# Designing a minibinder against Pneumocystis acylphosphatase

A tyrosine in a loop of Pneumocystis acylphosphatase offers a binder both an aromatic ring to lean on and a backbone to hydrogen-bond with. Beside it lie a helix and a loop bearing a proline and a leucine. The starting minibinder addressed this site with two helices and the loop between them.

Target sequence: MTKKRVYFEVFGKVQGVYFRNYIVEKAKSLSIVGWCRNTANGSVEIEAEGTEQDLDVFKKWLQYEGSPLSRVDNIIAKEISVINNEESMVRLKTLK

Starting binder: MSAEERRLYRRAMRLVRAIIAPLLLRIRRESGEEDPDPNSPGFRRVRRIERRLRRRVRRAFGVPDEEDDDQ

In silico complex, binder last:
Amino acid sequence: MTKKRVYFEVFGKVQGVYFRNYIVEKAKSLSIVGWCRNTANGSVEIEAEGTEQDLDVFKKWLQYEGSPLSRVDNIIAKEISVINNEESMVRLKTLK
Amino acid sequence: MSAEERRLYRRAMRLVRAIIAPLLLRIRRESGEEDPDPNSPGFRRVRRIERRLRRRVRRAFGVPDEEDDDQ
């Protein structure tokens, strides 16, 4: 299967609401690898690598579900180069 | 699934979220962490409850379980 990598930035009530924890578990269920982290501006950044089909499911889940405490107001998505060197989705430390 | 059944299904799933949300808030308050630990026993217990409730909703509406829902 051809792999694709997408950068997402997710805006809304997305920090302090377990959002990244839910991202890690959802990505695991879809065989998506990469990383996610909080930004200083209150958004969540994600790089996600997997099949196009699985990434489409993941994006819709970000848009319409997320964590029970989250509210997603907007998502920016940009395709980027595959790196193919990751085993899982991991939480990274918050950028300052 | 009819349009009415789909609306009821979505409402049921929103109810699951409403049940789970206060459990997450309690764990966050008890942990004192701004960035809660995904591996904590409390969070994992809440996730198990959530997956069980979502499975019950899916079964009630004849929606297939997903292979990864039990993780």

All structures and binding effects here came from calculation, not experiment. Edits always refer to the binder, and each variant was compared with the template, the best design up to that point.

## The first helix and the target's loops

The first variant was A21->G/L24->M/P36->Y/D37->I. A21 had touched the target's L69, and L24 its Y18, Y22, P68 and L69. P36 had met target Y18, N21 and R91, while D37 grazed N21. Predicted affinity fell sharply. No reliable complex emerged, leaving the cause open, though glycine tends to destabilize helices.

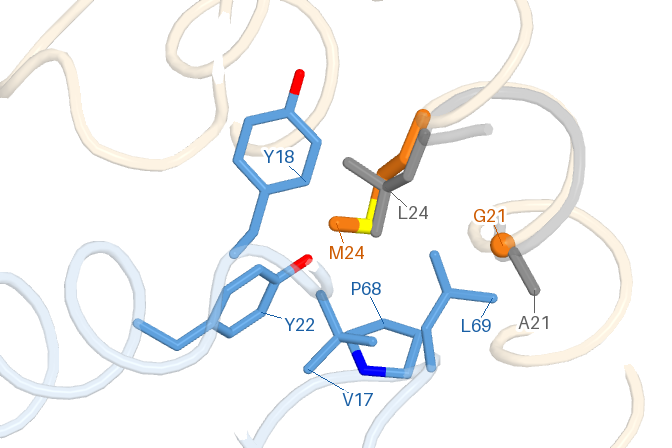
L24->M and A21->G near target Y18, Y22, P68 and L69, with old side chains gray, new ones orange and target residues blue. Each close-up shows one of several predicted models, with close polar atoms joined by dashes; some don't hold up in repeat predictions, and the text doesn't count them.

Next came R17->E/I27->E/R28->Q/P36->V. R17 had hydrogen-bonded to the target backbone at E65 and S67, and R28 at G16 and Y18, whose ring I27 brushed. P36 lay against Y18 too. This variant was predicted to bind much worse. Q28 kept its hydrogen bonds and V36 lost one to target R91, but the likelier problem was E17, which gave up arginine's bonds and put negative charge near target E65.

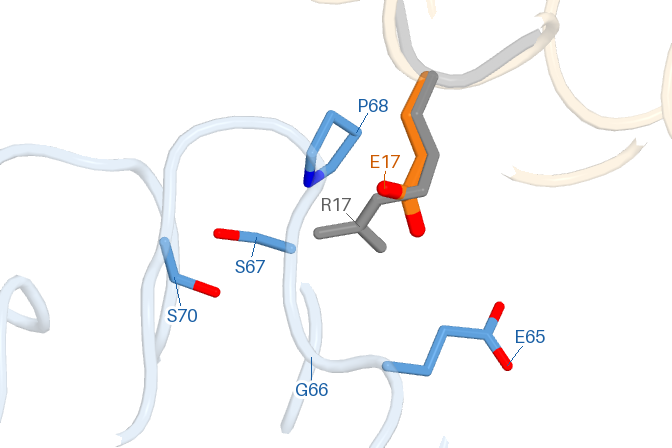
R17->E beside target E65, S67 and P68.

R17->N/Q71->H changed the same arginine and a tail residue with no stable contact. The calculation strongly disfavored it. N17 still touched target P68 but lost the backbone bonds, suggesting that this position needs arginine's reach as well as its hydrogen-bond donors.

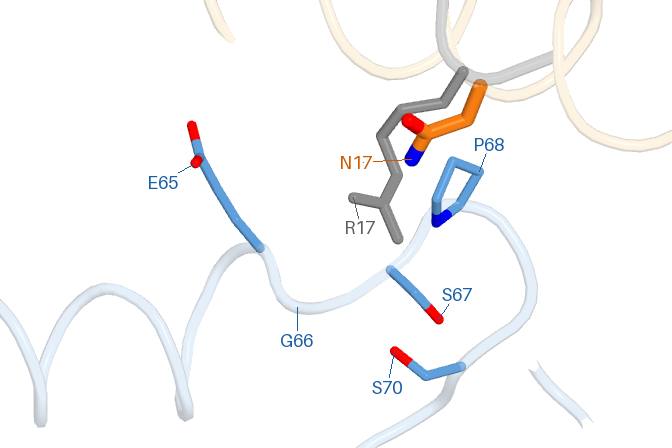
R17->N beside target E65, S67 and P68.

L25->K/E50->P replaced a leucine resting on the target's L69 and a glutamate hydrogen-bonded to its Y22. Predicted affinity dropped steeply, and the binder found no dependable placement. Either a charge against leucine or a proline within the second helix could have been responsible.

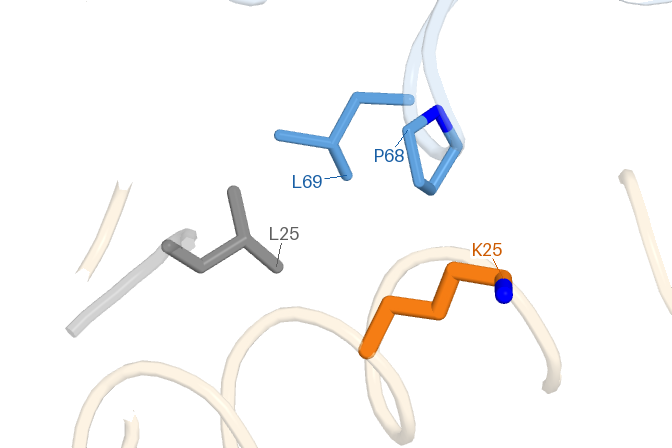
L25->K near target P68 and L69, with the variant overlaid on the template's pose.

In R17->F/P36->W/F43->I/D68->Y, the arginine and proline changed along with F43, which had lain against target Y18, N21 and Y22, and D68, which touched S29. The set was expected to hurt badly. Without a trustworthy model no edit could be singled out, although phenylalanine cannot supply arginine's hydrogen bonds.

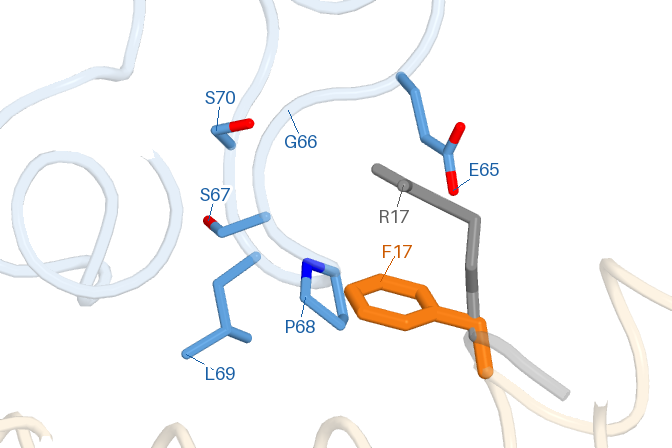
R17->F near target E65, S67 and P68, overlaid on the template's pose.

## The second helix and the target's glutamates

R47->M/E50->L/R54->L/D68->G altered salt bridges from R47 to target E25 and from R54 to target E65, plus the E50 bond to Y22 and the D68 contact with S29. A large decrease in predicted affinity followed. The pose was unresolved, plausibly because so much polar pairing vanished together.

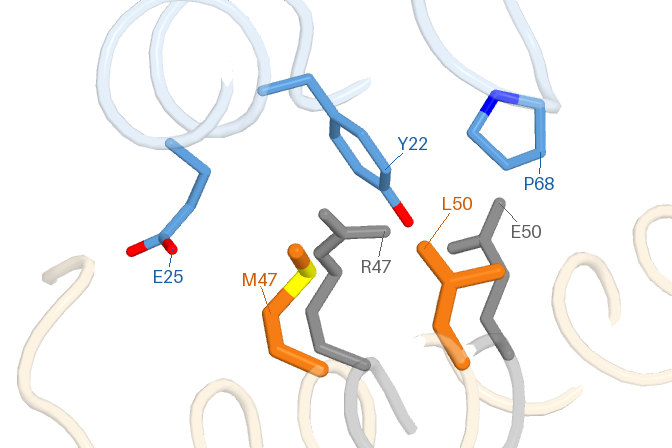
R47->M and E50->L near target Y22, E25 and P68.

L25->M/R47->E changed the binder's partners for target L69 and E25. It too was predicted to bind far worse. M25 preserved the L69 contact, whereas E47 faced E25 with a like charge, making repulsion the probable cause.

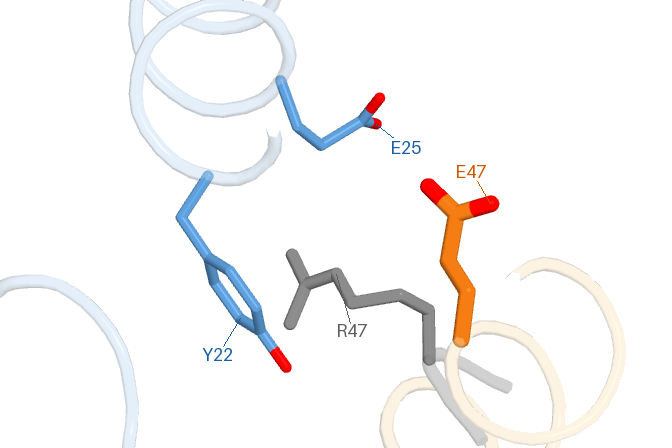
R47->E beside target Y22 and E25.

A18->E/I27->L/R54->M/D65->E combined two positions lacking steady contacts with I27, at the edge of target Y18, and R54, paired with target E65. Predicted affinity was essentially unchanged. L27 settled against Y18 and the salt bridge disappeared, so either that bridge mattered little or the changes offset each other.

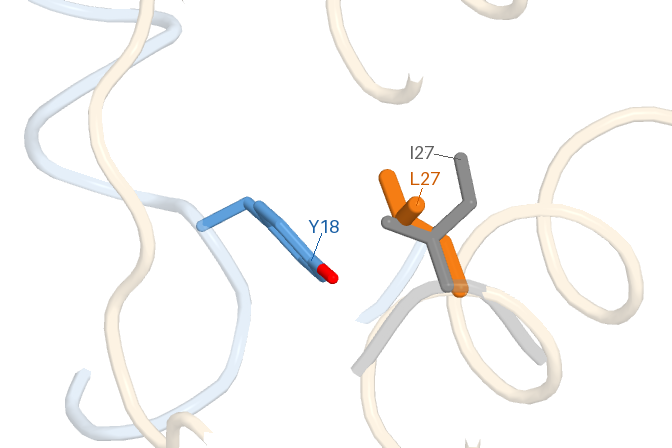
I27->L beside target Y18.

## Around Y18, N21 and P68

I20->M/R28->V replaced the isoleucine on target P68 and the arginine bonded to G16 and Y18. The calculation disfavored this heavily. M20 still reached P68 and V28 touched Y18, but valine's side chain cannot hydrogen-bond, and the lost bonds probably contributed.

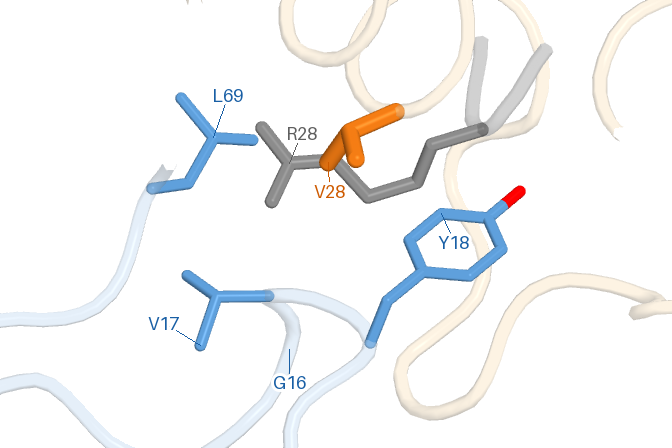
R28->V near target G16, V17 and Y18.

P38->A/D70->L changed a loop proline lying on target N21 and R91, and a tail residue without a steady partner. Predicted affinity rose, and this became the template. The backbone of A38 bonded to N21. P36 lost contacts, but D37 now nestled against target G16 and Y18, bonded to the Y18 backbone and paired with R20. Removing proline's constraint may have let the loop reseat, though the two edits were not tested separately.

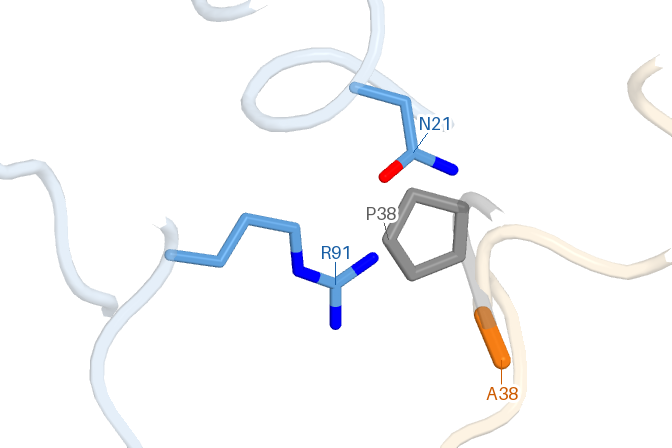
P38->A near target N21 and R91, with the old binder overlaid on the new pose.

L24->Y/L25->V/I27->V/D37->N altered that aspartate and three helix residues covering target Y18, Y22, P68 and L69. It was expected to hurt greatly, and no convincing pose was found. Crowding by tyrosine and loss of the aspartate's charge were both possible reasons.

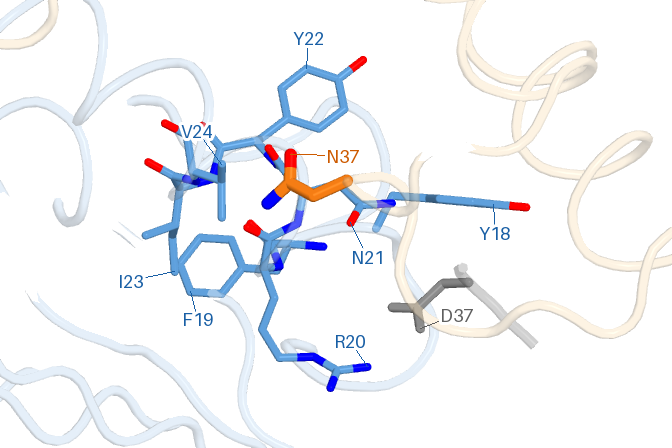
D37->N near target Y18, R20 and N21, overlaid on the template's pose.

I20->F/Q71->E changed the residue on target P68 and the uncommitted tail end. Predicted affinity fell a long way. F20 made no lasting contact, and the binder's I27 and A38 lost their hold on Y18 and N21. The ring probably fitted poorly where isoleucine had sat.

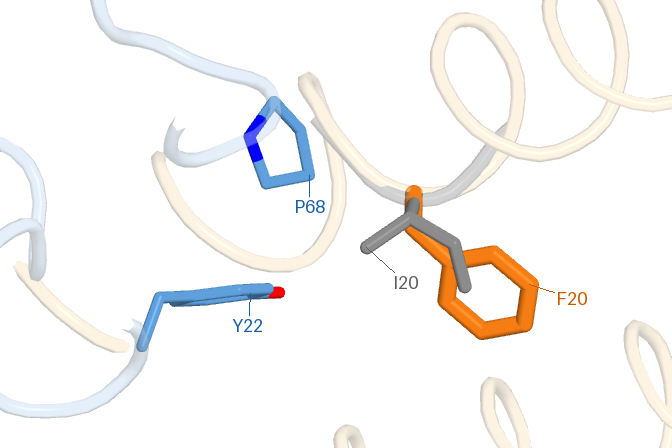
I20->F near target Y22 and P68.

R28->M/D37->H replaced two residues that hydrogen-bonded to the target's Y18 loop. This pair was predicted to bind worse. M28 kept only a nonpolar contact with Y18, while H37 scarcely reached N21 and R91 and lacked the R20 salt bridge. Either loss could explain the decline.

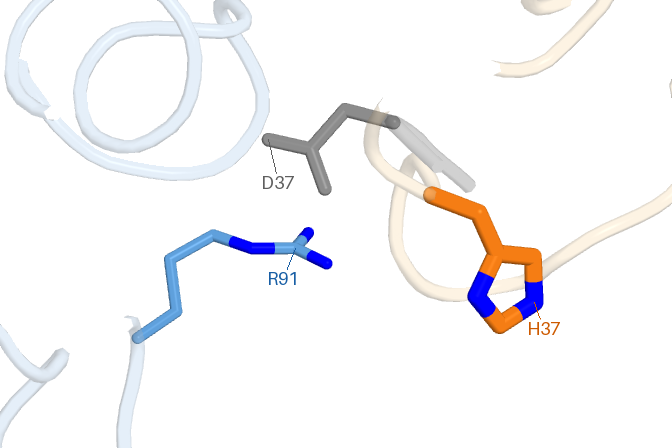
D37->H near target R91, with the old binder overlaid on the new pose.

## Around Y22 and L69

L24->H/D37->G/F43->Y/E66->Q changed both hydrophobic residues lying across target Y18 and Y22, the loop aspartate, and a glutamate grazing K26. Predicted affinity decreased. H24 gained a hydrogen bond to Y22 and Y43 one to target E25, but G37 surrendered the aspartate's network, which may have outweighed them.

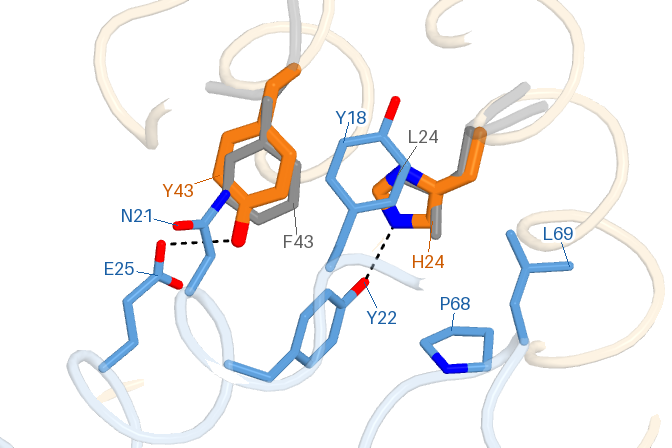
L24->H and F43->Y among target Y18, N21, Y22, E25, P68 and L69.

A21->S/L24->Q/L25->F/E50->D edited three residues facing target P68 or L69, plus the glutamate bonded to Y22. The calculation came out strongly against it. S21 bonded to the P68 backbone, and Q24 and D50 to Y22, yet F25 hardly met L69. Poorer nonpolar packing may have cost more than the new bonds returned.

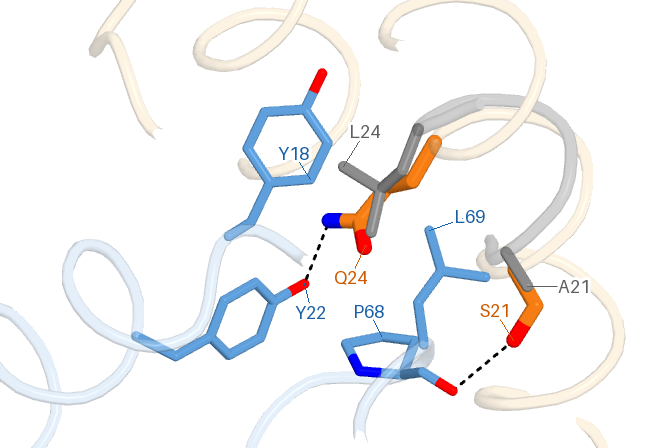
L24->Q and A21->S near target Y18, Y22, P68 and L69.

A21->R/A38->S replaced one alanine just within reach of target P68 and L69 and another whose backbone bonded to N21. Predicted affinity held about level. R21 lay along P68 and L69 and bonded to the P68 backbone, while S38 kept the N21 bond. D37 lost its packing on Y18, perhaps cancelling any gain.

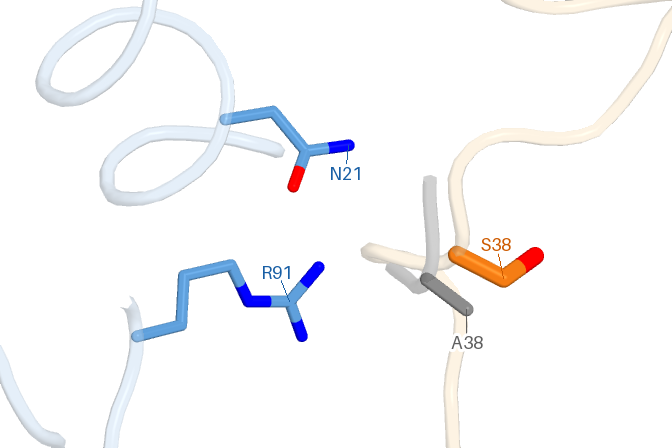
A38->S near target N21 and R91.

Y9->M/L24->H/E34->A/F43->Y revisited the two residues spanning target Y18 and Y22, alongside two without steady contacts. Predicted affinity increased, making this the new template. H24 bonded to Y22 and Y43 to target E25, while D37 added a bond to the G16 backbone and R28 let go of Y18. The same H24 and Y43 had appeared in the disfavored variant with G37, which suggests that keeping D37 mattered, although the other edits also differed.

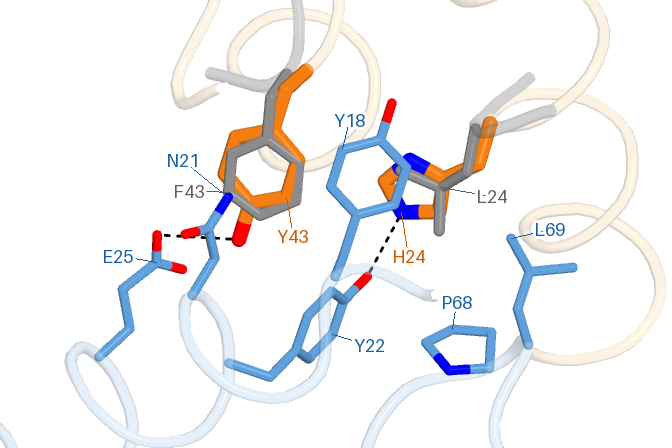
F43->Y and L24->H among target Y18, N21, Y22, E25, P68 and L69.

## The whole interface

That template was the best design overall and was predicted to bind far better than the start, with a confidently modelled interface. It carried Y9->M/L24->H/E34->A/P38->A/F43->Y/D70->L.

Final binder: MSAEERRLMRRAMRLVRAIIAPLHLRIRRESGEADPDANSPGYRRVRRIERRLRRRVRRAFGVPDEEDDLQ

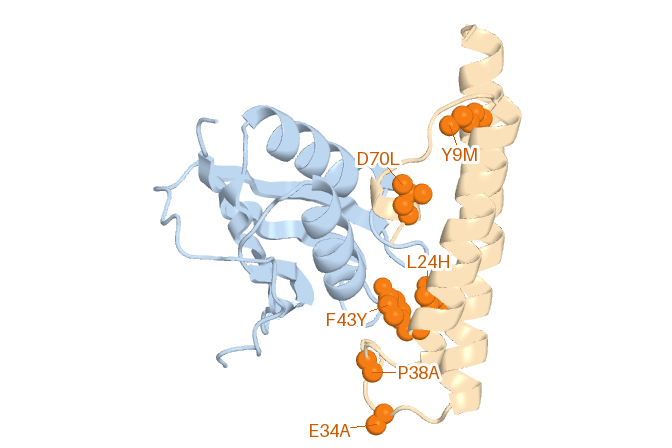
The final complex, with the target pale blue, the binder pale orange and changed side chains as orange spheres.

The predictions favor a binder that hydrogen-bonds to the backbone of both target loops. Binder R17 served E65 and S67, R28 served G16, and D37 engaged G16 through Y18 while pairing with R20. Alanine or serine at binder position 38 appeared compatible with that arrangement.

Over the target's P68 and L69, the calculations favor aliphatic side chains such as binder I20 and L25. Around its Y18 and Y22, they favor rings that can also hydrogen-bond, H24 and Y43, supported by E50, at least with D37 present. Target E25 is best met by positive charge, as from R47 and R51, whereas binder positions 21 and 54 seemed more forgiving.

The predictions argue against acids at binder positions 17 and 47, aromatic bulk at 20 and perhaps 25, and removing the hydrogen-bonding groups at 17, 28 or 37. Since every variant combined edits, these preferences remain inferences.